# An antibody Fv against the BACK domain of Kelch repeat and BTB domain-containing protein 2 from Pongo abelii

Target: CVRLLSFADLFSCEELKQSAKRMVEHKFTAVYHQDAFMQLSHDLLIDILSSDNLNVEKEETVREAAMLWLEYNTESRSQYLSSVLSQIRIDALSEVT

Starting Fv, numbered sequentially along its heavy (HC) and light (LC) chains: VH: QVQLEQSGAEVKKPGSSVKVSCKASGPVVYAGPLSWVRQAPGQGLEWMGRIGLEPGDINYAQKFQGRVTFTADKSTATSYMELRSLKSEDTAVYYCARRAYLEGGKRLDVWGLGTTVTVSS VL: DIVMTQSPLSLPVIPGEPASISCRSSQSVFKLFGFTLLDWYLQKPGQSPQLLIYLVSNRASGVPDRFSGSGSGTDFTLTISRVEAEDVGVYYCLQRGLGTPYTFGGGTKLEIK

This is the structural model for those sequences.
């Protein structure tokens, strides 16, 4: 579903994009470590991470997803550190064991 | 099932080069950047650098900058470390290592068995 | 770059007793999205290194719960609550940079008295 989201965004297929986004949100824990997730554009990553509908048991999973995405290409993606950090609820995650 | 298979032991003369291979196999969903690590006899671990998944995403440890080159061939799932201008102090076991994810999100830290390189005159 | 200093260099222990290994960095270990990028490895005699603890305090798969990690900033500790004979080997801490070099500590050899 992640590859479908990127495809729908690239071709501006908004209905397909929203459908694919909902699938990624629902299956987030299963997909965030896939290569297709690492291929997400910065804008799509932000769109996913900012969603209140992410199906995760721990917010720590959201932080890990962001870390993997950024580490995928540190040279080109280090410029996005601040914007991605702003979408993560660090304070809430510090209380999760 | 998930493995990093390294090339065999090498004996080299000072001034020559060595190229160690590291072939990945097994049912991984995602494999992270590959690190190269060496260990001289009786010594600790020394990180040499890493090669990422995208062209040009390579970091070399400062000590090896200019002497080492990492390459990868996606079609054969094989990565290479070439160390040039060998000296006796380059005698070591050379490891490749990476983090891998399997179906279902299982995380593995995978190391090769190491490749012994001996530099002697 | 960041120097990782381990102590002690050698740690003889009686089986069943606790052990503690220290790792100190020359500057704060990088935090990425709230994760401190500090890992611990064990290299048993004749084997490749194996991951024990990642991101300061998380046990790798298959690692017994007698192993725990703690610390922040520049000071990190690996604790073994009750040493067993199979724990013999050399322990290393590793700091991982983002876009910068990783560095291992010098190692701590754990041995049975």
């Amino acid at each position: 579903c992640v590859r479908l989201l990127s495809f729908a965004d690239l071709f501006s297929c908004e209905e397909l994009k929203q459908s694919a986004k909902r699938m990624v949100e629902h299956k987030f824990t299963a997909v965030y470590h896939q290569d297709a997730f690492m291929q997400l554009s910065h804008d799509l990553l932000i769109d996913i991470l900012s969603s209140d509908n992410l199906n995760v048991e721990k917010e720590e999973t959201v932080r890990e997803a962001a870390m993997l995405w950024l580490e995928y290409n540190t040279e080109s993606r280090s410029q996005y550190l601040s914007s991605v950090l702003s979408q993560i609820r660090i304070d809430a995650l510090s209380e999760v064991t | 099932q998930v493995q990093l298979e390294q090339s065999g032991a090498e004996v080299k003369k000072p001034g020559s080069s060595v190229k160690v291979s590291c072939k990945a196999s097994g049912p991984v969903v995602y494999a992270g950047p590959l690190s190269w690590v060496r260990q001289a006899p009786g010594q600790g671990l020394e990180w040499m650098g890493r090669i990422g998944l995208e062209p040009g995403d390579i970091n070399y440890a400062q000590k090896f900058q200019g002497r080492v080159t990492f390459t990868a061939d996606k079609s054969t799932a094989t990565s290479y470390m070439e160390l040039r201008s060998l000296k006796s102090e380059d005698t070591a076991v050379y490891y490749c290592a990476r983090r891998a994810y399997l179906e279902g999100g299982k995380r593995l830290d995978v190391w090769g068995l190491g490749t012994t390189v001996t530099v002697s005159s | 770059d960041i120097v990782m200093t381990q102590s002690p260099l050698s740690l003889p222990v009686i089986p069943g007793e606790p052990a503690s290994i220290s790792c100190r960095s020359s500057q704060s270990v990088f935090k990425l999205f709230g994760f401190t990028l500090l890992d611990w490895y064990l290299q048993k005699p004749g084997q490749s290194p194996q991951l024990l603890i990642y991101l300061v305090s998380n046990r790798a798969s298959g690692v017994p719960d007698r192993f725990s990690g703690s610390g922040s900033g520049t000071d990190f500790t690996l604790t073994i609550s009750r040493v067993e004979a199979e724990d013999v080997g050399v322990y290393y801490c590793l700091q991982r940079g983002l876009g910068t070099p990783y560095t291992f500590g010098g190692g701590t050899k754990l041995e049975i008295k």

All structures here are models, and the binding outcomes drawn from them are predictions, not measurements.

## The heavy chain around target Y72

What does HC L53Q do in CDR-H2? It brings a predicted gain and becomes the template, the design that later steps build on. Glutamine keeps leucine's packing against target Y72, and the backbone at HC Q53 and E54 now hydrogen-bonds to target N73. A polar side chain may help this loop settle against a polar edge.

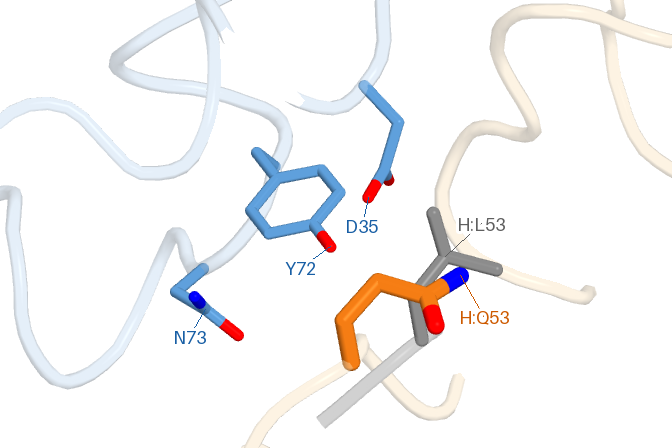
HC L53Q near target D35, Y72 and N73, with the old side chain gray, the new one orange and the target blue. These views use one predicted model apiece and draw its polar contacts as dashes; the text counts only contacts that most of the models share.

How does HC Y30V+P33Q+Y101D + LC L55P fare? It underperforms badly in silico, with no reliable placement on the target. In the template, HC Y30 rests on target Y72, HC Y101 on L68 and LC L55 on M67, while HC P33 grazes E71 and Y72. Lost nonpolar packing could explain the result, but no mutation can be singled out.

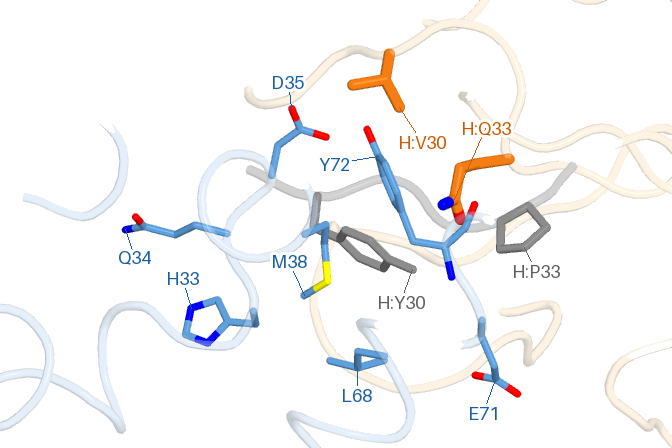
HC Y30V+P33Q overlaid on the template's pose, near target M38, L68, E71 and Y72.

## CDR-L1, CDR-H1 and CDR-H3 along the target helices

What happens with LC F35R? The predicted effect is strongly negative. In CDR-L1, the phenylalanine lies across target R63, E64 and M67, whereas the arginine variant finds no dependable pose. A flat ring probably covers methionine and the carbon stems of charged residues better than a flexible cation does.

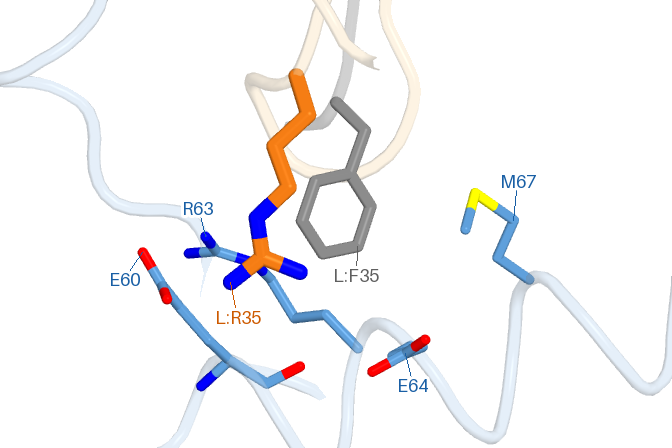
LC F35R overlaid on the template's pose, near target E60, R63, E64 and M67.

What about HC A31N in CDR-H1? The predicted effect is neutral, and the template stays. Alanine only brushes target Y72, and asparagine finds no lasting partner. Nearby, CDR-H2 trades bonds to target N73 and E75 for bonds to Y72 and T74.

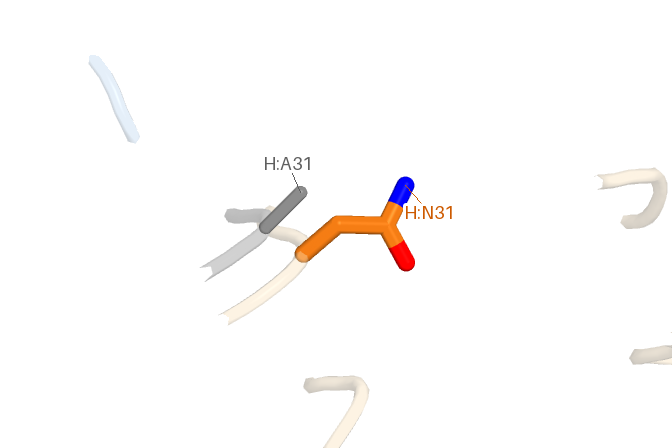
HC A31N, with no target residue near enough to draw.

How does LC F35I compare with the template? It is far less likely to bind, by the model, which cannot place it with confidence. Isoleucine is nonpolar, so hydrophobicity alone seems insufficient over target R63, E64 and M67. The ring's breadth and shape probably matter.

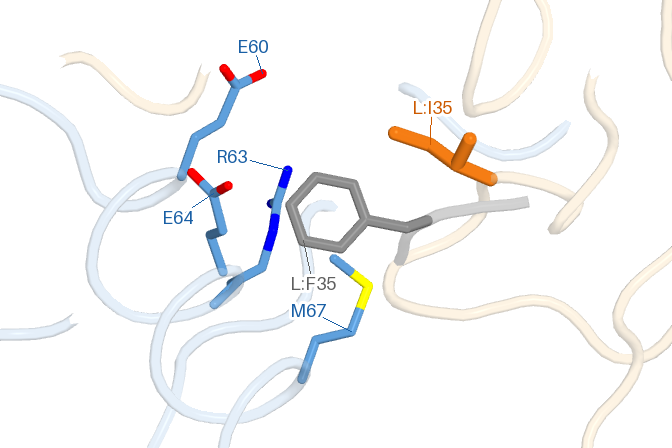
LC F35I overlaid on the template's pose, near target E60, R63, E64 and M67.

What follows from HC Y101G in CDR-H3? It performs about the same in silico and is not kept. The tyrosine's packing on target L68 disappears, but HC Y30 now packs there and hydrogen-bonds to its backbone. This substitute contact may make the ring dispensable.

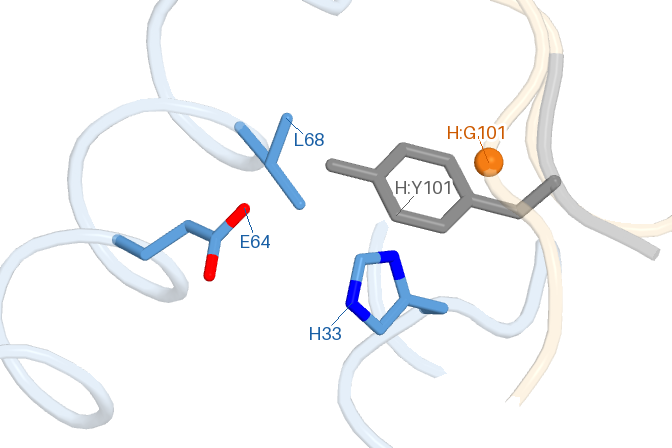
HC Y101G near target H33, E64 and L68.

## The target's 73–78 stretch and the surrounding loops

What does LC G99L change in CDR-L3? It is computed to be favorable and joins the template. Glycine hardly reaches target T74 and E75, while leucine packs against E75 and S78. The added side chain likely extends the buried surface at this edge.

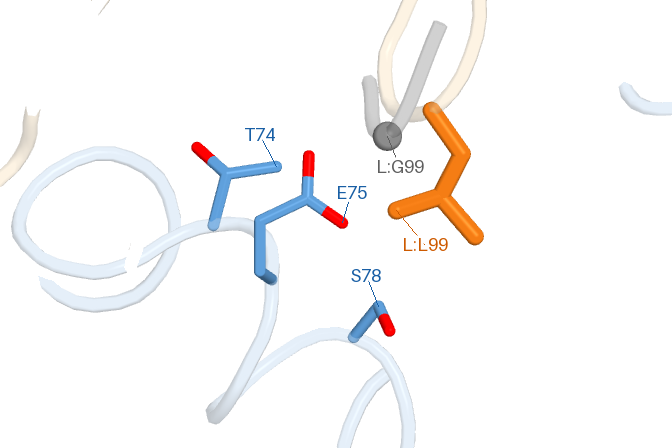
LC G99L near target T74, E75 and S78.

Where does HC D57Y+N59P + LC F33K+F35P lead? It gives a large predicted loss and no credible pose. In the template, HC D57 hydrogen-bonds to the backbone of target T74 and E75, and HC N59 bonds to E75. LC F33 fills a hydrophobic pocket of target A66, M67, L70, L81, V84, L85 and I88, next to LC F35. Burying lysine there should be costly, though any of these mutations could contribute.

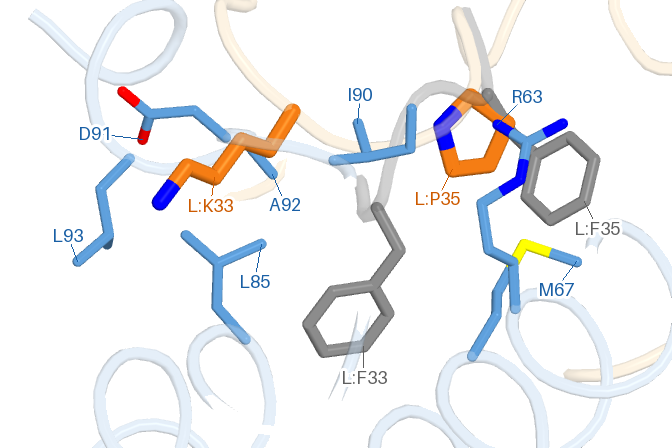
LC F33K+F35P overlaid on the template's pose, near target R63, M67, L85 and I90.

Does HC E103P matter in CDR-H3? The model predicts no real change, so the template stands. Neither residue holds a steady target contact. Elsewhere, CDR-H1 loses contacts with target D35, M38 and Y72, while HC D57 gains a bond to the backbone of S76.

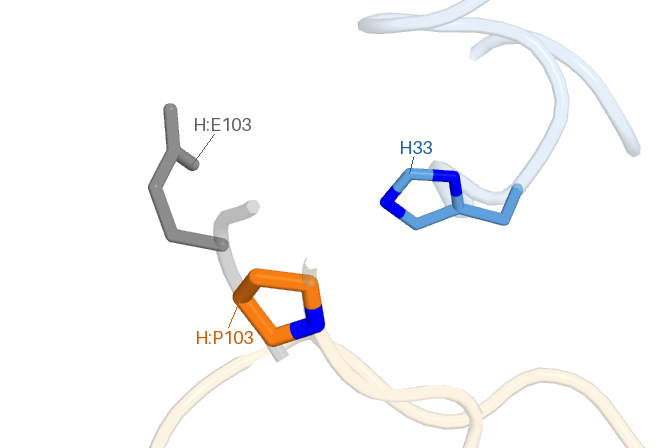
HC E103P near target H33, with the old binder overlaid on the new pose.

## The CDR-L1 pocket and the heavy-chain contacts

How does HC R50N + LC L32Y+F33V+L37H perform? It is computed to be highly unfavorable, and its pose is unresolved. The template's HC R50 forms a salt bridge with target E75, LC L32 packs on M67, L70 and E71, and LC L37 skims M67 and E71. Removing the charge pair and shrinking the pocket residue LC F33 are both plausible causes.

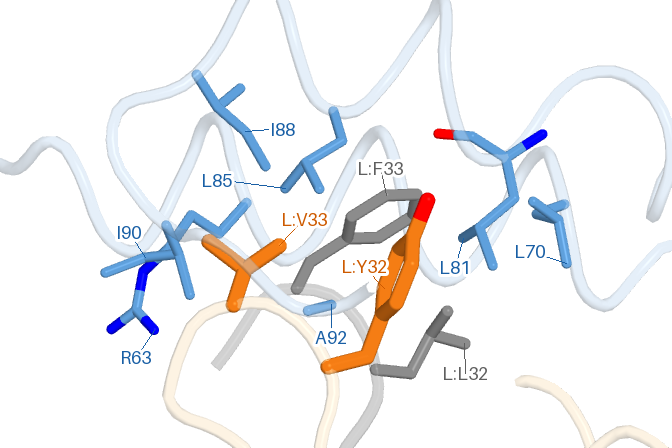
LC L32Y+F33V overlaid on the template's pose, near target R63, L70, L81 and L85.

And LC F33M alone? It matches the template in silico and is not adopted. Methionine keeps the backbone hydrogen bond to target R63 and most of the pocket packing, though it loses L81 and I88. A long, flexible, nonpolar side chain can apparently stand in for this ring.

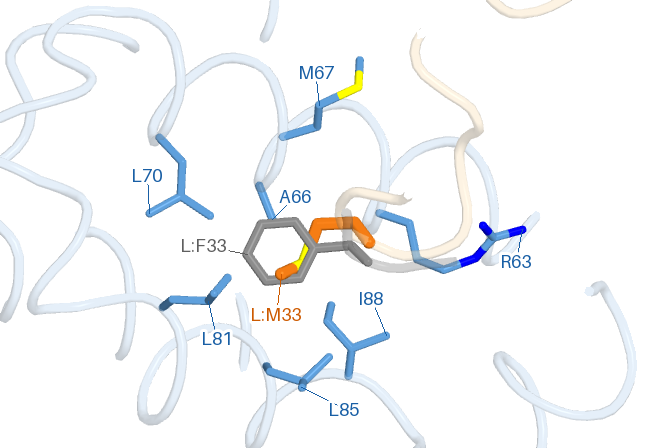
LC F33M among target R63, A66, M67, L70, L81, L85 and I88.

What comes of HC A31N+I58T+Y101V+E103P? The combination outperforms the template in silico and replaces it. HC N31 now hydrogen-bonds to target D35 through both backbone and side chain, where alanine merely grazed Y72. HC V101 keeps target H33 but releases L68. Position HC 58 still only skims target E75, and HC P103 has no steady contact.

The bonds to target D35 are a tempting explanation, but HC A31N and E103P were each neutral alone on earlier templates, so the credit belongs to the set.

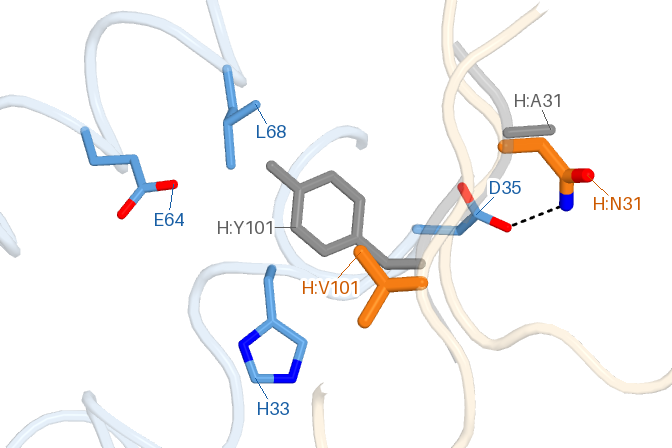
HC A31N+Y101V near target H33, D35, E64 and L68.

What is the result of HC Y30V+G52H + LC L32F+F35A? The predicted effect is sharply negative. The pose shifts, HC V30 gives up the tyrosine's packing on target H33, Q34, M38 and Y72, and LC A35 retains only R63. HC R50 also loses its salt bridge. HC H52 newly bonds to the backbone of target E71 and LC F32 enters the pocket, but these additions apparently cannot compensate.

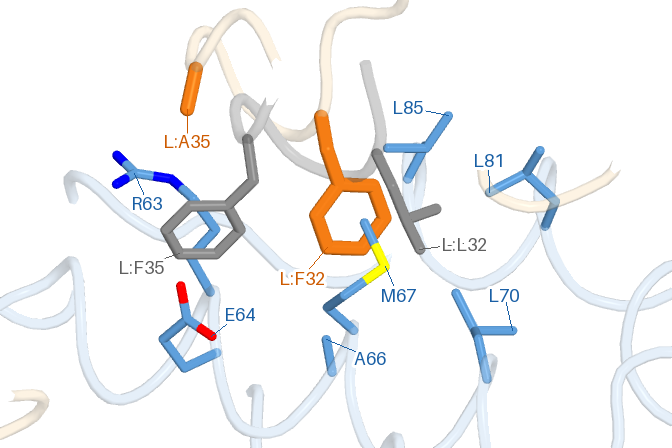
LC L32F+F35A near target R63, E64, M67, L70, L81 and L85.

## CDR-H2 and CDR-L1 across the site

What does HC D57R do beside target E75? It produces a large predicted loss. Aspartate hydrogen-bonds to the backbone of target T74, E75 and S76 and to the S76 side chain. Arginine only packs on N73, and neighboring bonds to N73 vanish too. A short hydrogen-bond acceptor seems to suit this stretch, despite the nearby negative charge.

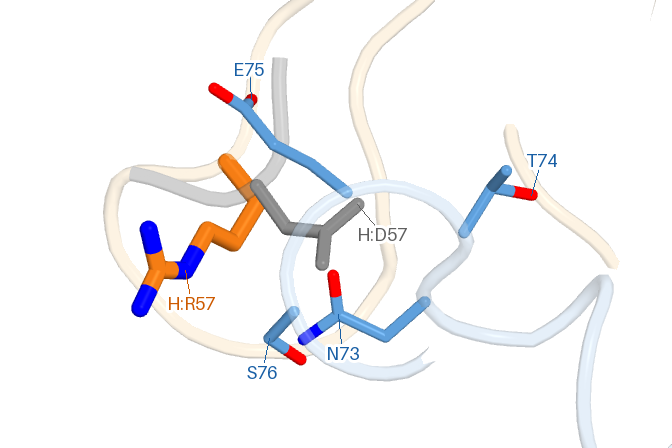
HC D57R near target N73, T74, E75 and S76.

How about LC F33M+G34Y+F35L+L99R? This variant is much less likely to bind, by the model, and has no trustworthy pose. LC F33M was tolerated earlier, so suspicion falls on the other mutations or their combination. Tyrosine may crowd target I90 and L93, which LC G34 just brushes. LC F35 again loses its ring, and arginine replaces the leucine resting on target S78.

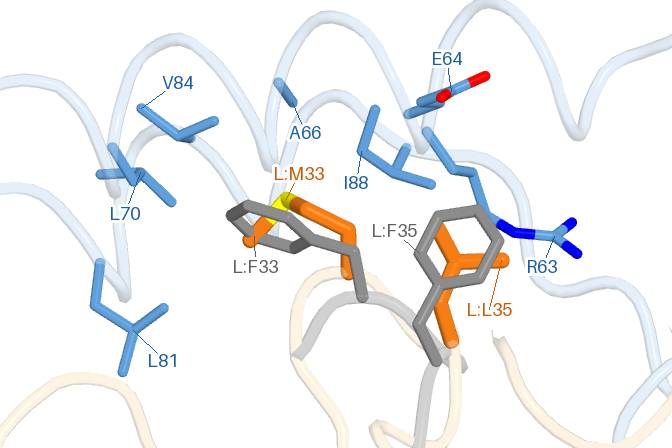
LC F33M+F35L overlaid on the template's pose, near target R63, E64, L70 and L81.

What happens with HC Y30W+P33E + LC L32I+L55M? It underperforms heavily in silico. HC W30 scarcely reaches target Y72, forfeiting the tyrosine's broad packing, and LC M55 loosens from M67. HC E33 swaps packing on target Y72 for hydrogen bonds to T74, while LC I32 trades E71 for L81. Weaker CDR-H1 packing may be responsible, though this step does not isolate it.

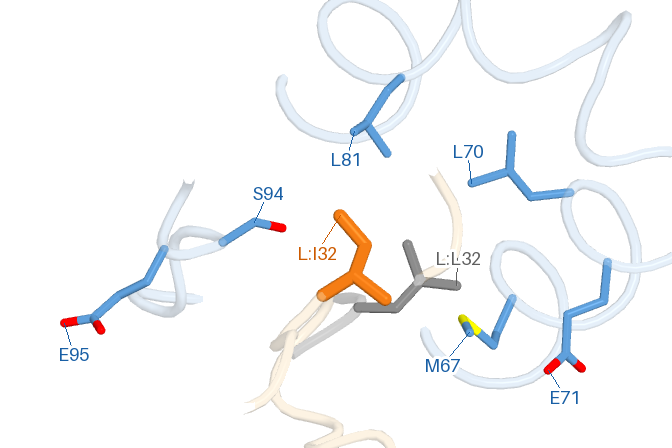
LC L32I near target M67, L70, E71 and L81.

What does LC L32F do by itself? It is computed to be about neutral and is not kept. Leucine packs on target M67 and E71, whereas phenylalanine reaches A66, M67, L70, L81 and L85. Meanwhile, LC F33 loses A66, M67 and L70, so the rings seem to exchange roles with little net benefit.

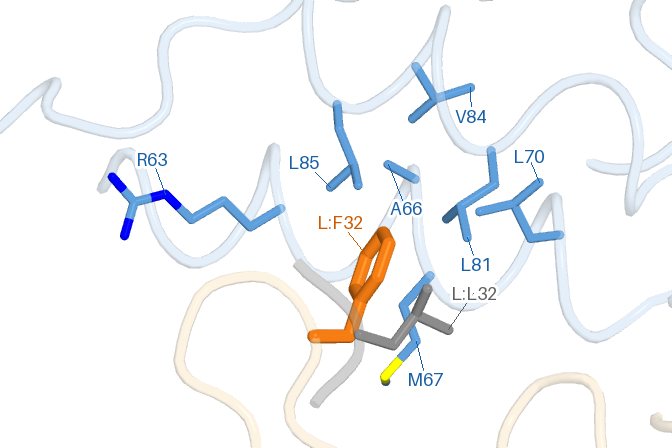
LC L32F near target A66, M67, L70, L81 and L85.

## The interface as a whole

The best design carries HC A31N+L53Q+I58T+Y101V+E103P + LC G99L. It far outperforms the starting Fv in silico, although its modeled interface is only moderately certain.

Its sequence: VH: QVQLEQSGAEVKKPGSSVKVSCKASGPVVYNGPLSWVRQAPGQGLEWMGRIGQEPGDTNYAQKFQGRVTFTADKSTATSYMELRSLKSEDTAVYYCARRAVLPGGKRLDVWGLGTTVTVSS VL: DIVMTQSPLSLPVIPGEPASISCRSSQSVFKLFGFTLLDWYLQKPGQSPQLLIYLVSNRASGVPDRFSGSGSGTDFTLTISRVEAEDVGVYYCLQRGLLTPYTFGGGTKLEIK

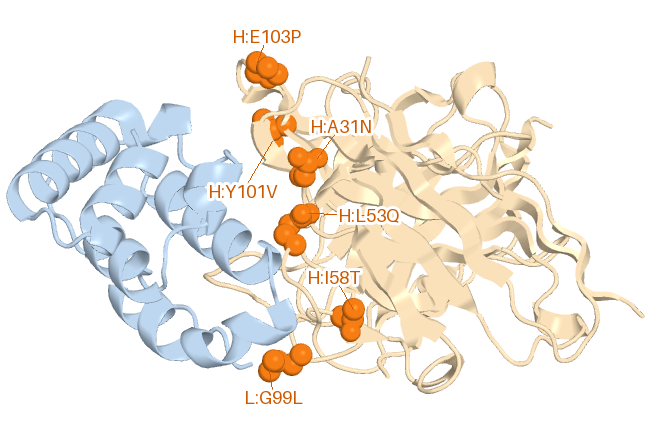
The final complex, with the target pale blue, the binder pale orange and the side chains that differ from the start as orange spheres.

The predictions favor a nonpolar CDR-L1 against the target's helices. The pocket around target L70 and L85 takes phenylalanine or methionine at LC 33, with leucine or phenylalanine at LC 32. LC 35 is best left as phenylalanine over target R63, E64 and M67.

Along target N73 to S78, they favor aspartate at HC 57, glutamine at HC 53 and leucine at LC 99. The best design also pairs HC R50, HC R107 and LC R96 with target E75, E64 and E71, respectively. It keeps HC Y30 on target M38 and Y72 and places HC N31 at D35, although support for these residues comes from combined mutations. HC 101 and 103 appear permissive.

The clearest mutations to avoid, by the model, are LC F35R, LC F35I and HC D57R. Both arginine substitutions sit beside target glutamates, so a nearby opposite charge is poor grounds for giving up a well-fitted ring or hydrogen-bond network.